The target was the addiction module toxin RelE from Candidatus Saccharibacteria.

Target sequence: MLSFEQTPEFKKDLKALSKRWRSLESDIASAEAALRVIYSGEEEIYRQFFALNRATVITKTETAEAVKMRLDCKSIGNDKKTRLVFVAVKTEGTIRFVELYAKNQKPREDTKRIKKYLE

Starting nanobody (VHH), numbered sequentially along the chain: DVQLVESGGGLVQPGGSLRLSCAASGFPFSRAVMGWFRQAPGKEREFIGAILDALNMTFYAVSEKGRFTISRDNSKNTLYLQMNSLRPEDTAVYYCAAYFYSRSTSKFVRYWGQGTLVTVSS

Co-folded model of the target and the binder:
């Protein structure tokens, strides 16, 4: 059974960005629904998720992987500048949302945060 | 109050094409994972593919070999399955499915349509 958690830092990101892009909370709920299917154990769906260059494994350990994915933000149309960073912990069956950011505000993910939630 | 109504099934000759529709209501269509499944007589229900709107991605079972295309129209709350180069082995009842998080029950839920029969035969 796959469980989802939001880190305190992610909750701050979401709150801040939602003031500007009001659909983000709904967009995150939609991303959660999608991730439940991708990490459902169906290997072909998992492979395709990474094959289309919309998601990248940032780093992985034997038990977990940190992933960055594109997130379509409904509030700003087809501007695909929003990024969702999560850590999938295989041994727990948990996906932890770690960071949400807009590429026009920062160019890449926070590697210190990712390291914090990998172990 | 969730409804999924498939249509467009029927009899078609081998090599032909058919387009199935799934009209959806009673849930946030653009927030759901929408997919197609089929079930041939005496077989288990088989995954065909799905659209994940939040990722702007469409996924297909390997067995389809590029003959089927899934699309959707959010303005009409309708999911489509375009099937080309049909074979007798494609004869089955085709089901639309929706998968989403229900805030009212705090659970992920899956709904099925009633199905539409596709028969591929000379």
């Amino acid at each position: 059974m796959l469980s989802f958690e939001q880190t305190p830092e992610f909750k701050k990101d979401l709150k801040a960005l939602s003031k500007r892009w009001r659909s983000l909370e709904s967009d995150i709920a939609s991303a959660e629904a999608a991730l439940r299917v991708i990490y459902s154990g169906e290997e072909e769906i998992y492979r395709q998720f990474f094959a289309l260059n919309r998601a990248t494994v940032i780093t992985k350990t034997e038990t977990a992987e940190a992933v960055k994915m594109r997130l379509d933000c409904k509030s700003i149309g087809n501007d695909k500048k929003t990024r969702l960073v999560f850590v999938a912990v295989k041994t727990e069956g948990t996906i932890r949302f770690v960071e949400l950011y807009a590429k026009n505000q920062k160019p890449r993910e926070d590697t210190k945060r990712i390291k914090k939630y990998l172990e | 109050d969730v409804q999924l109504v498939e249509s467009g099934g029927g009899l078609v000759q081998p090599g032909g094409s058919l387009r199935l529709s799934c009209a959806a209501s009673g849930f946030p269509f653009s927030r759901a994972v929408m997919g197609w499944f089929r079930q041939a007589p005496g077989k288990e229900r088989e995954f065909i593919g799905a659209i994940l709107d939040a990722l702007n991605m469409t996924f297909y079972a390997v067995s389809e070999k590029g003959r089927f295309t899934i699309s959707r129209d959010n303005s009409k709350n309708t999911l489509y399955l375009q099937m080309n180069s049909l074979r007798p082995e494609d004869t089955a009842v085709y089901y639309c499915a929706a998968y989403f998080y229900s805030r009212s029950t705090s659970k992920f839920v899956r709904y099925w349509g009633q199905g539409t029969l596709v028969t591929v035969s000379s």

All structures and binding changes were computed predictions, not laboratory measurements.

Relative to the starting design, Phe59→Leu in CDR2 made the predicted interaction stronger. Phenylalanine had rested against target Ile45, Gln48 and Phe49, and leucine kept the first two. Elsewhere, binder Tyr101 reached target Ala29, while binder Arg31 lost a hydrogen bond to target Ser30. These contacts did not clearly explain the gain. The variant became the incumbent.

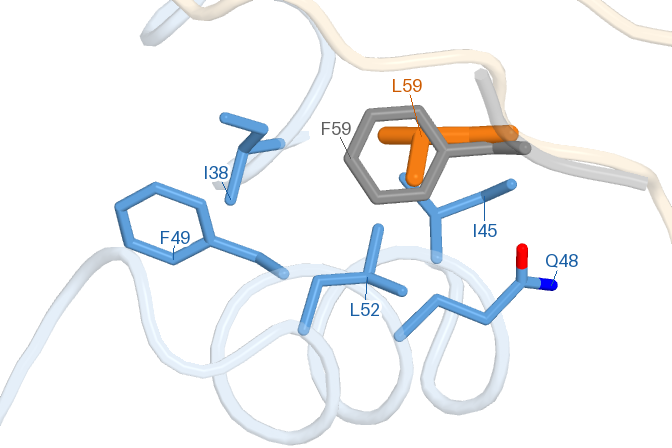
Phe59→Leu beside target Ile45, Gln48 and Phe49, with the old side chain gray, the new one orange and target residues blue. Each close-up shows one of several predicted models, with close polar atoms joined by dashes; some don't hold up in repeat predictions, and the text doesn't count them.

After Tyr99→Lys in CDR3, the binder was predicted to bind far more loosely. Tyrosine had lain against target Ala33 and Arg36 and hydrogen-bonded to the arginine. The variant could not be placed reliably, perhaps because it removed the ring and brought positive charge near Arg36.

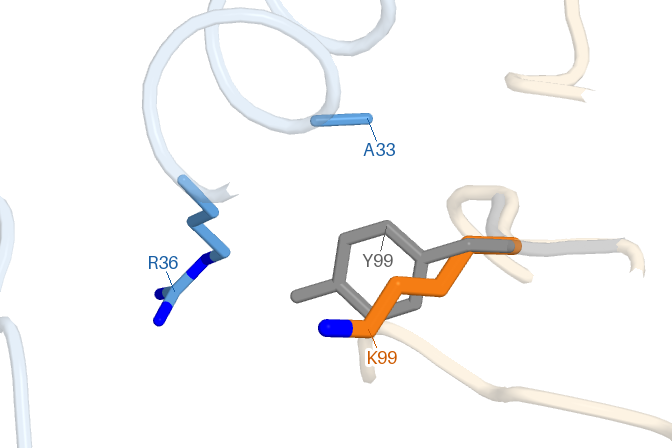
Tyr99→Lys, overlaid on the incumbent's pose, with target Ala33 and Arg36.

Introducing Arg31→Asp in CDR1 lowered predicted binding. Arginine had touched target Ser26 and Lys74 and formed a salt bridge with Asp27. Aspartate paired with Lys74 instead, but lost Ser26 and put negative charge beside Asp27, which probably outweighed the new pairing.

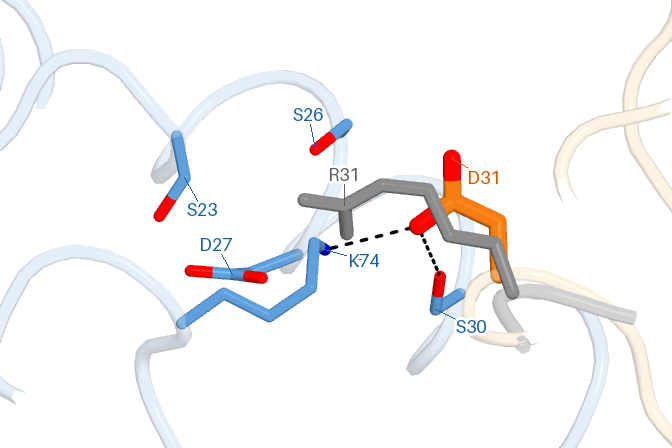
Arg31→Asp among target Ser26, Asp27, Ser30 and Lys74.

Compared with the incumbent, Arg31→Phe strengthened the modelled interaction. The ring spread across target Ser26, Asp27, Ser30 and Lys74, and the backbone hydrogen bond to Ser30 survived. Binder Asn56 also met target Arg54, and binder Arg103 hydrogen-bonded to target Ser26. Broader packing apparently more than repaid the lost salt bridge, and the replacement was carried forward.

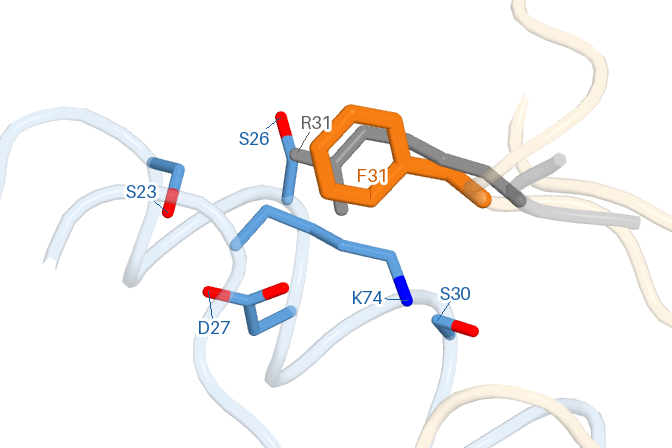
Arg31→Phe among target Ser26, Asp27, Ser30 and Lys74.

After Phe108→Leu in CDR3, binding was expected to be looser. Phenylalanine had covered Glu32 and Ala33 on a target helix, whereas leucine met Val37 and Ser40 in a shifted pose. New contacts formed elsewhere, but binder Phe31 lost contacts with target Ser26, Asp27 and Ser30, suggesting that the ring at 108 helped position the whole binder.

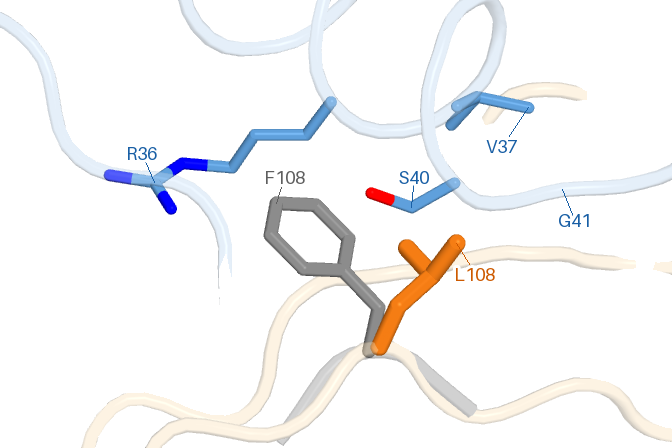
Phe108→Leu, with the earlier binder overlaid on the new pose, near target Val37 and Ser40.

Introducing Leu55→Glu in CDR2 sharply lowered predicted binding. Leucine had nestled against target Ala34, Phe49 and Met69. No dependable pose emerged with glutamate, plausibly because burying a charge in this nonpolar patch was too costly.

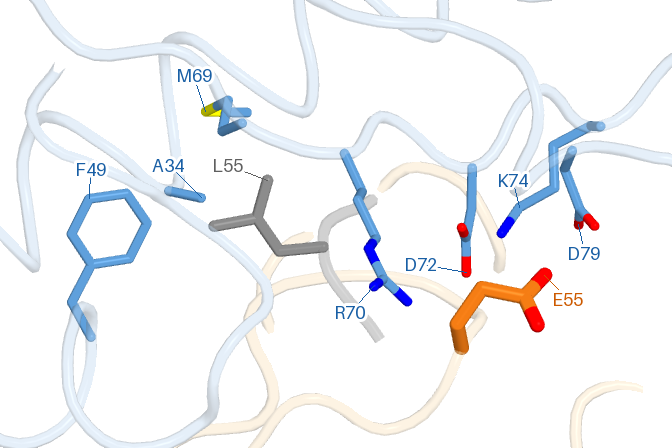
Leu55→Glu, overlaid on the incumbent's pose, with target Ala34, Phe49 and Met69.

Relative to the incumbent, Phe108→Glu made the computed interaction far weaker. Glutamate formed a salt bridge with target Arg36 but gave up the packing on Glu32 and Ala33. The charge pair seemed a poor substitute for a ring against the helix.

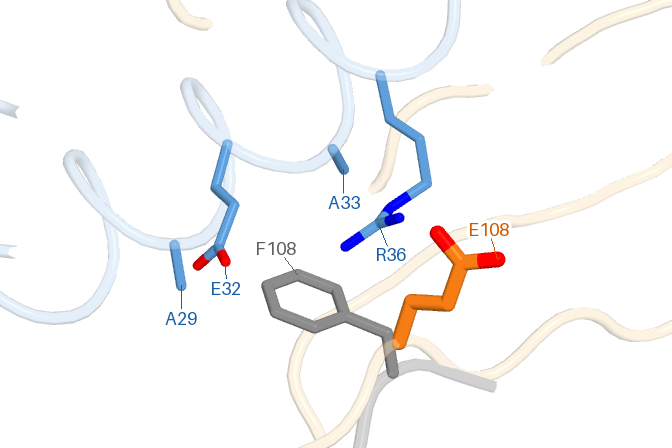
Phe108→Glu beside target Glu32, Ala33 and Arg36.

After Leu59→Pro, the binder was predicted to hold much more loosely. Proline kept leucine's contact with target Ile45 but lost Gln48. That small loss hardly explained the drop, so proline's constrained backbone and missing amide hydrogen may have disturbed this end of CDR2.

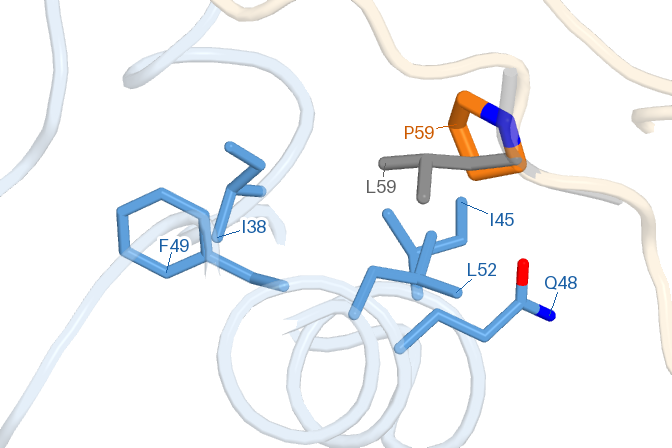
Leu59→Pro beside target Ile45, Gln48 and Phe49.

Introducing Phe108→Arg greatly reduced modelled binding. It removed the ring that had covered target Glu32 and Ala33, and the complex could not be modelled with confidence. Repulsion from nearby target Arg36 may have contributed.

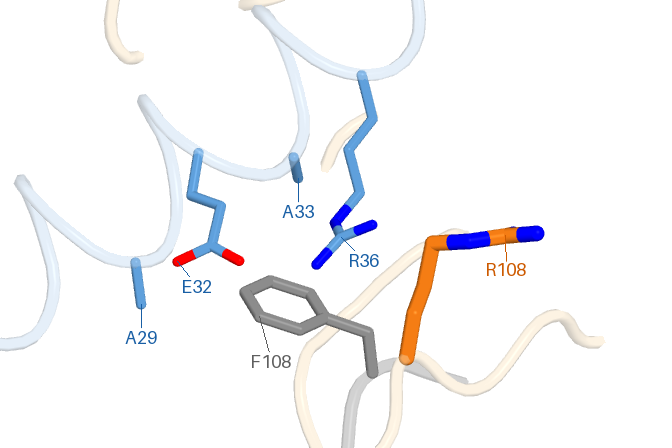
Phe108→Arg, overlaid on the incumbent's pose, with target Glu32, Ala33 and Arg36.

Against the incumbent, Phe108→Asn made the predicted interaction much weaker. Asparagine hydrogen-bonded to target Glu32 but no longer packed against it or Ala33, and binder Phe31 lost its packing on target Asp27 and Ser30. A small polar group apparently could not stand in for the ring's surface.

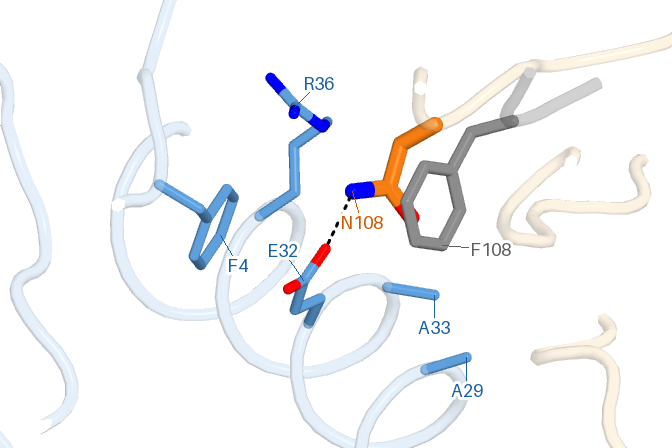
Phe108→Asn beside target Ala29, Glu32, Ala33 and Arg36.

After Tyr99→Lys + Phe108→Leu, binding was expected to be far looser. Both rings around target Ala33 were gone, and no trustworthy pose remained. Each replacement had been unfavorable alone, and combining them brought no rescue.

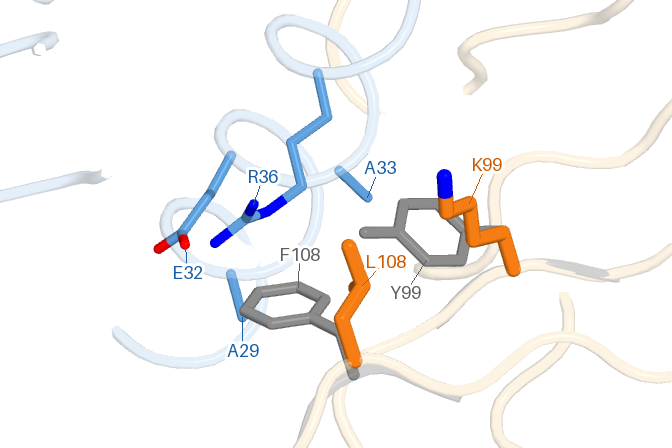
Tyr99→Lys + Phe108→Leu, overlaid on the incumbent's pose, with target Glu32, Ala33 and Arg36.

Introducing Arg103→Leu in CDR3 lowered computed binding. Arginine had hydrogen-bonded to target Ser26, whereas leucine made no consistent contact with the target. Losing that polar link probably accounted for the decline.

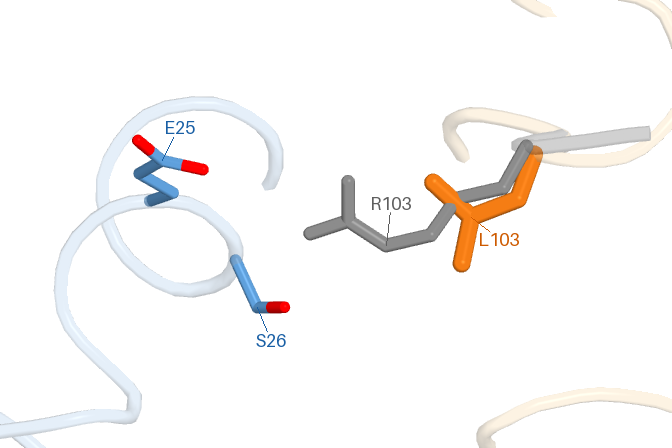
Arg103→Leu near target Glu25 and Ser26.

Relative to the incumbent, Leu55→Phe + Asn56→Arg in CDR2 made the predicted interaction far stronger. Phenylalanine kept target Ala34 and Met69, let go of Phe49, and added Ala31, Leu35, Ile38 and Leu84. Arginine exchanged asparagine's contact with target Arg54 for packing on Asp72 and Asp79, a salt bridge with Asp72 and a hydrogen bond to the Gly77 backbone. Fuller nonpolar packing and a charge suited to the acidic loop could both have helped, but neither replacement was tested alone. Both entered the incumbent.

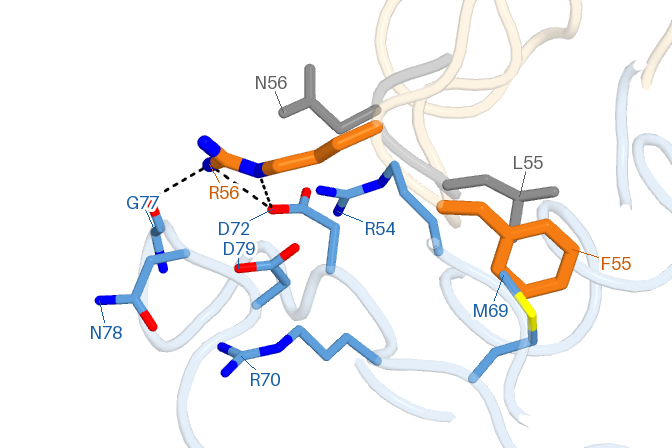
Leu55→Phe + Asn56→Arg with target Arg54, Met69, Asp72, Gly77 and Asp79.

After Ala54→Phe + Phe55→Tyr, the binder was predicted to bind far more loosely. Alanine had sat against target Ser30 and Ala31, its backbone hydrogen-bonded to that of Asp72, while binder Phe55 occupied the nonpolar patch. The variant had no reliable placement. Crowding at 54, a buried hydroxyl at 55, or both might have been responsible.

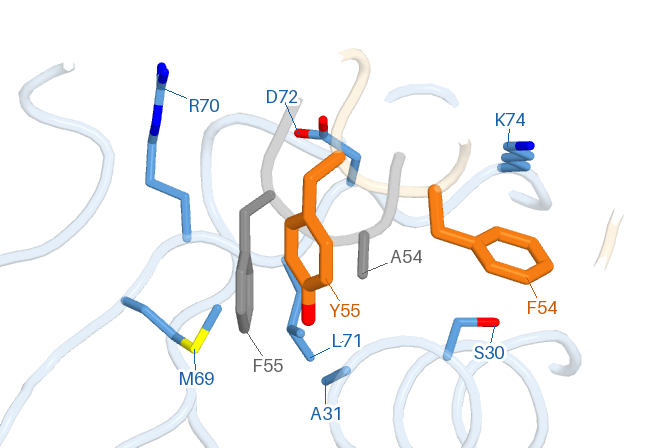
Ala54→Phe + Phe55→Tyr with target Ser30, Ala31, Met69 and Asp72.

Introducing Phe108→Arg into the updated incumbent again lowered predicted binding steeply. This time arginine could be placed, lying against the like-charged target Arg36 and leaving Glu32 and Ala33 uncovered. That supported repulsion and lost packing as causes. Contacts gained elsewhere, including binder Phe55 with target Phe49 and Leu71, did not compensate.

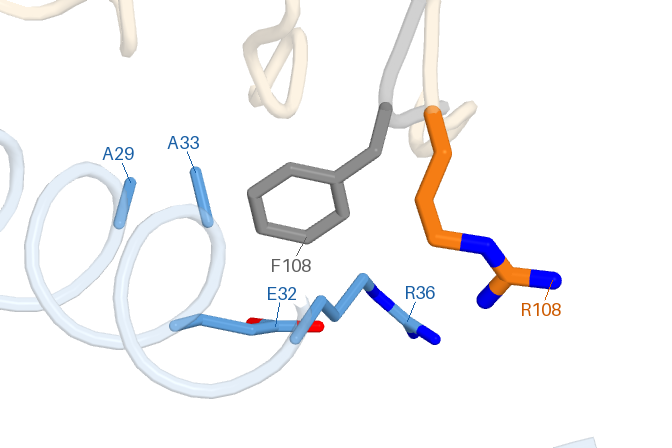
Phe108→Arg beside target Glu32, Ala33 and Arg36.

Compared with the incumbent, Val33→Leu + Phe55→Leu made the modelled interaction far weaker. Valine in CDR1 had fitted against target Ala33 and Ala34, where a longer side chain may have lacked room, and leucine at 55 offered the nonpolar patch less surface. Without a dependable pose, and with both changed together, the cause stayed unresolved.

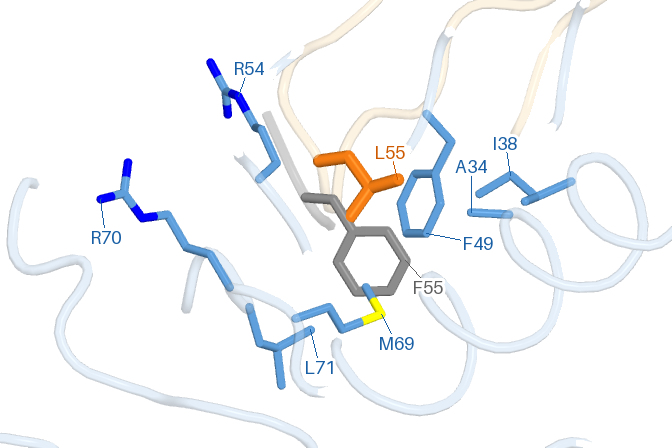
Phe55→Leu with target Ala34, Ile38, Phe49 and Met69.

After Phe108→Tyr, the binder was expected to bind about as before. Tyrosine preserved the packing on target Glu32, Ala33 and Arg36 and added hydrogen bonds to Glu32 and the Ala29 backbone. These brought no clear benefit, suggesting that the ring was what mattered. The incumbent kept phenylalanine.

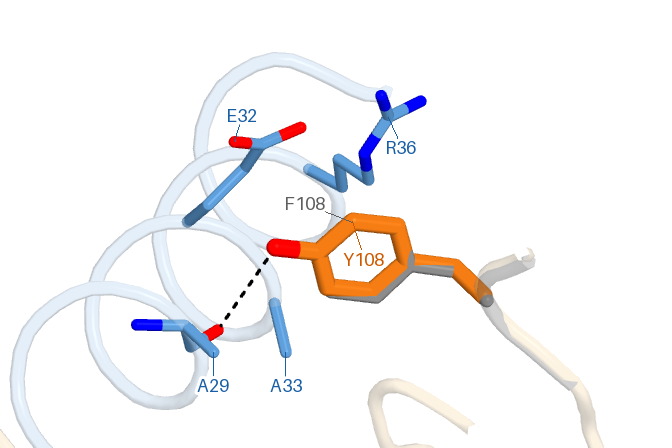
Phe108→Tyr beside target Ala29, Glu32, Ala33 and Arg36.

The best design carried Arg31→Phe + Leu55→Phe + Asn56→Arg + Phe59→Leu. Its interface was modelled with confidence, and its predicted binding was far stronger than that of the start.

Final sequence: DVQLVESGGGLVQPGGSLRLSCAASGFPFSFAVMGWFRQAPGKEREFIGAILDAFRMTLYAVSEKGRFTISRDNSKNTLYLQMNSLRPEDTAVYYCAAYFYSRSTSKFVRYWGQGTLVTVSS

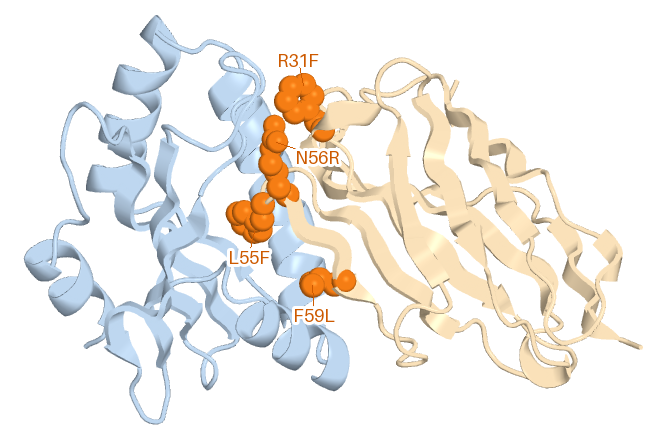
The whole final complex, with the target pale blue, the binder pale orange and side chains that differ from the start as orange spheres.

Overall, the predictions favored aromatic packing along the target's helical face. Binder position 31 did best with phenylalanine, 99 with tyrosine against target Ala33 and Arg36, and 108 with either ring. In CDR2, they favored leucine at 59 and the combination of Phe55, in the nonpolar patch around target Ala34 and Met69, with Arg56 facing target Asp72 and Asp79. They also favored keeping binder Arg103 for its hydrogen bond to target Ser26. Small side chains at binder positions 33 and 54 looked safer, although larger ones were tried only alongside other replacements. The choices they disfavored were aspartate at 31, glutamate at 55, proline at 59, lysine at 99, leucine at 103 and every nonaromatic residue tried at 108, even those that gained a salt bridge or hydrogen bond.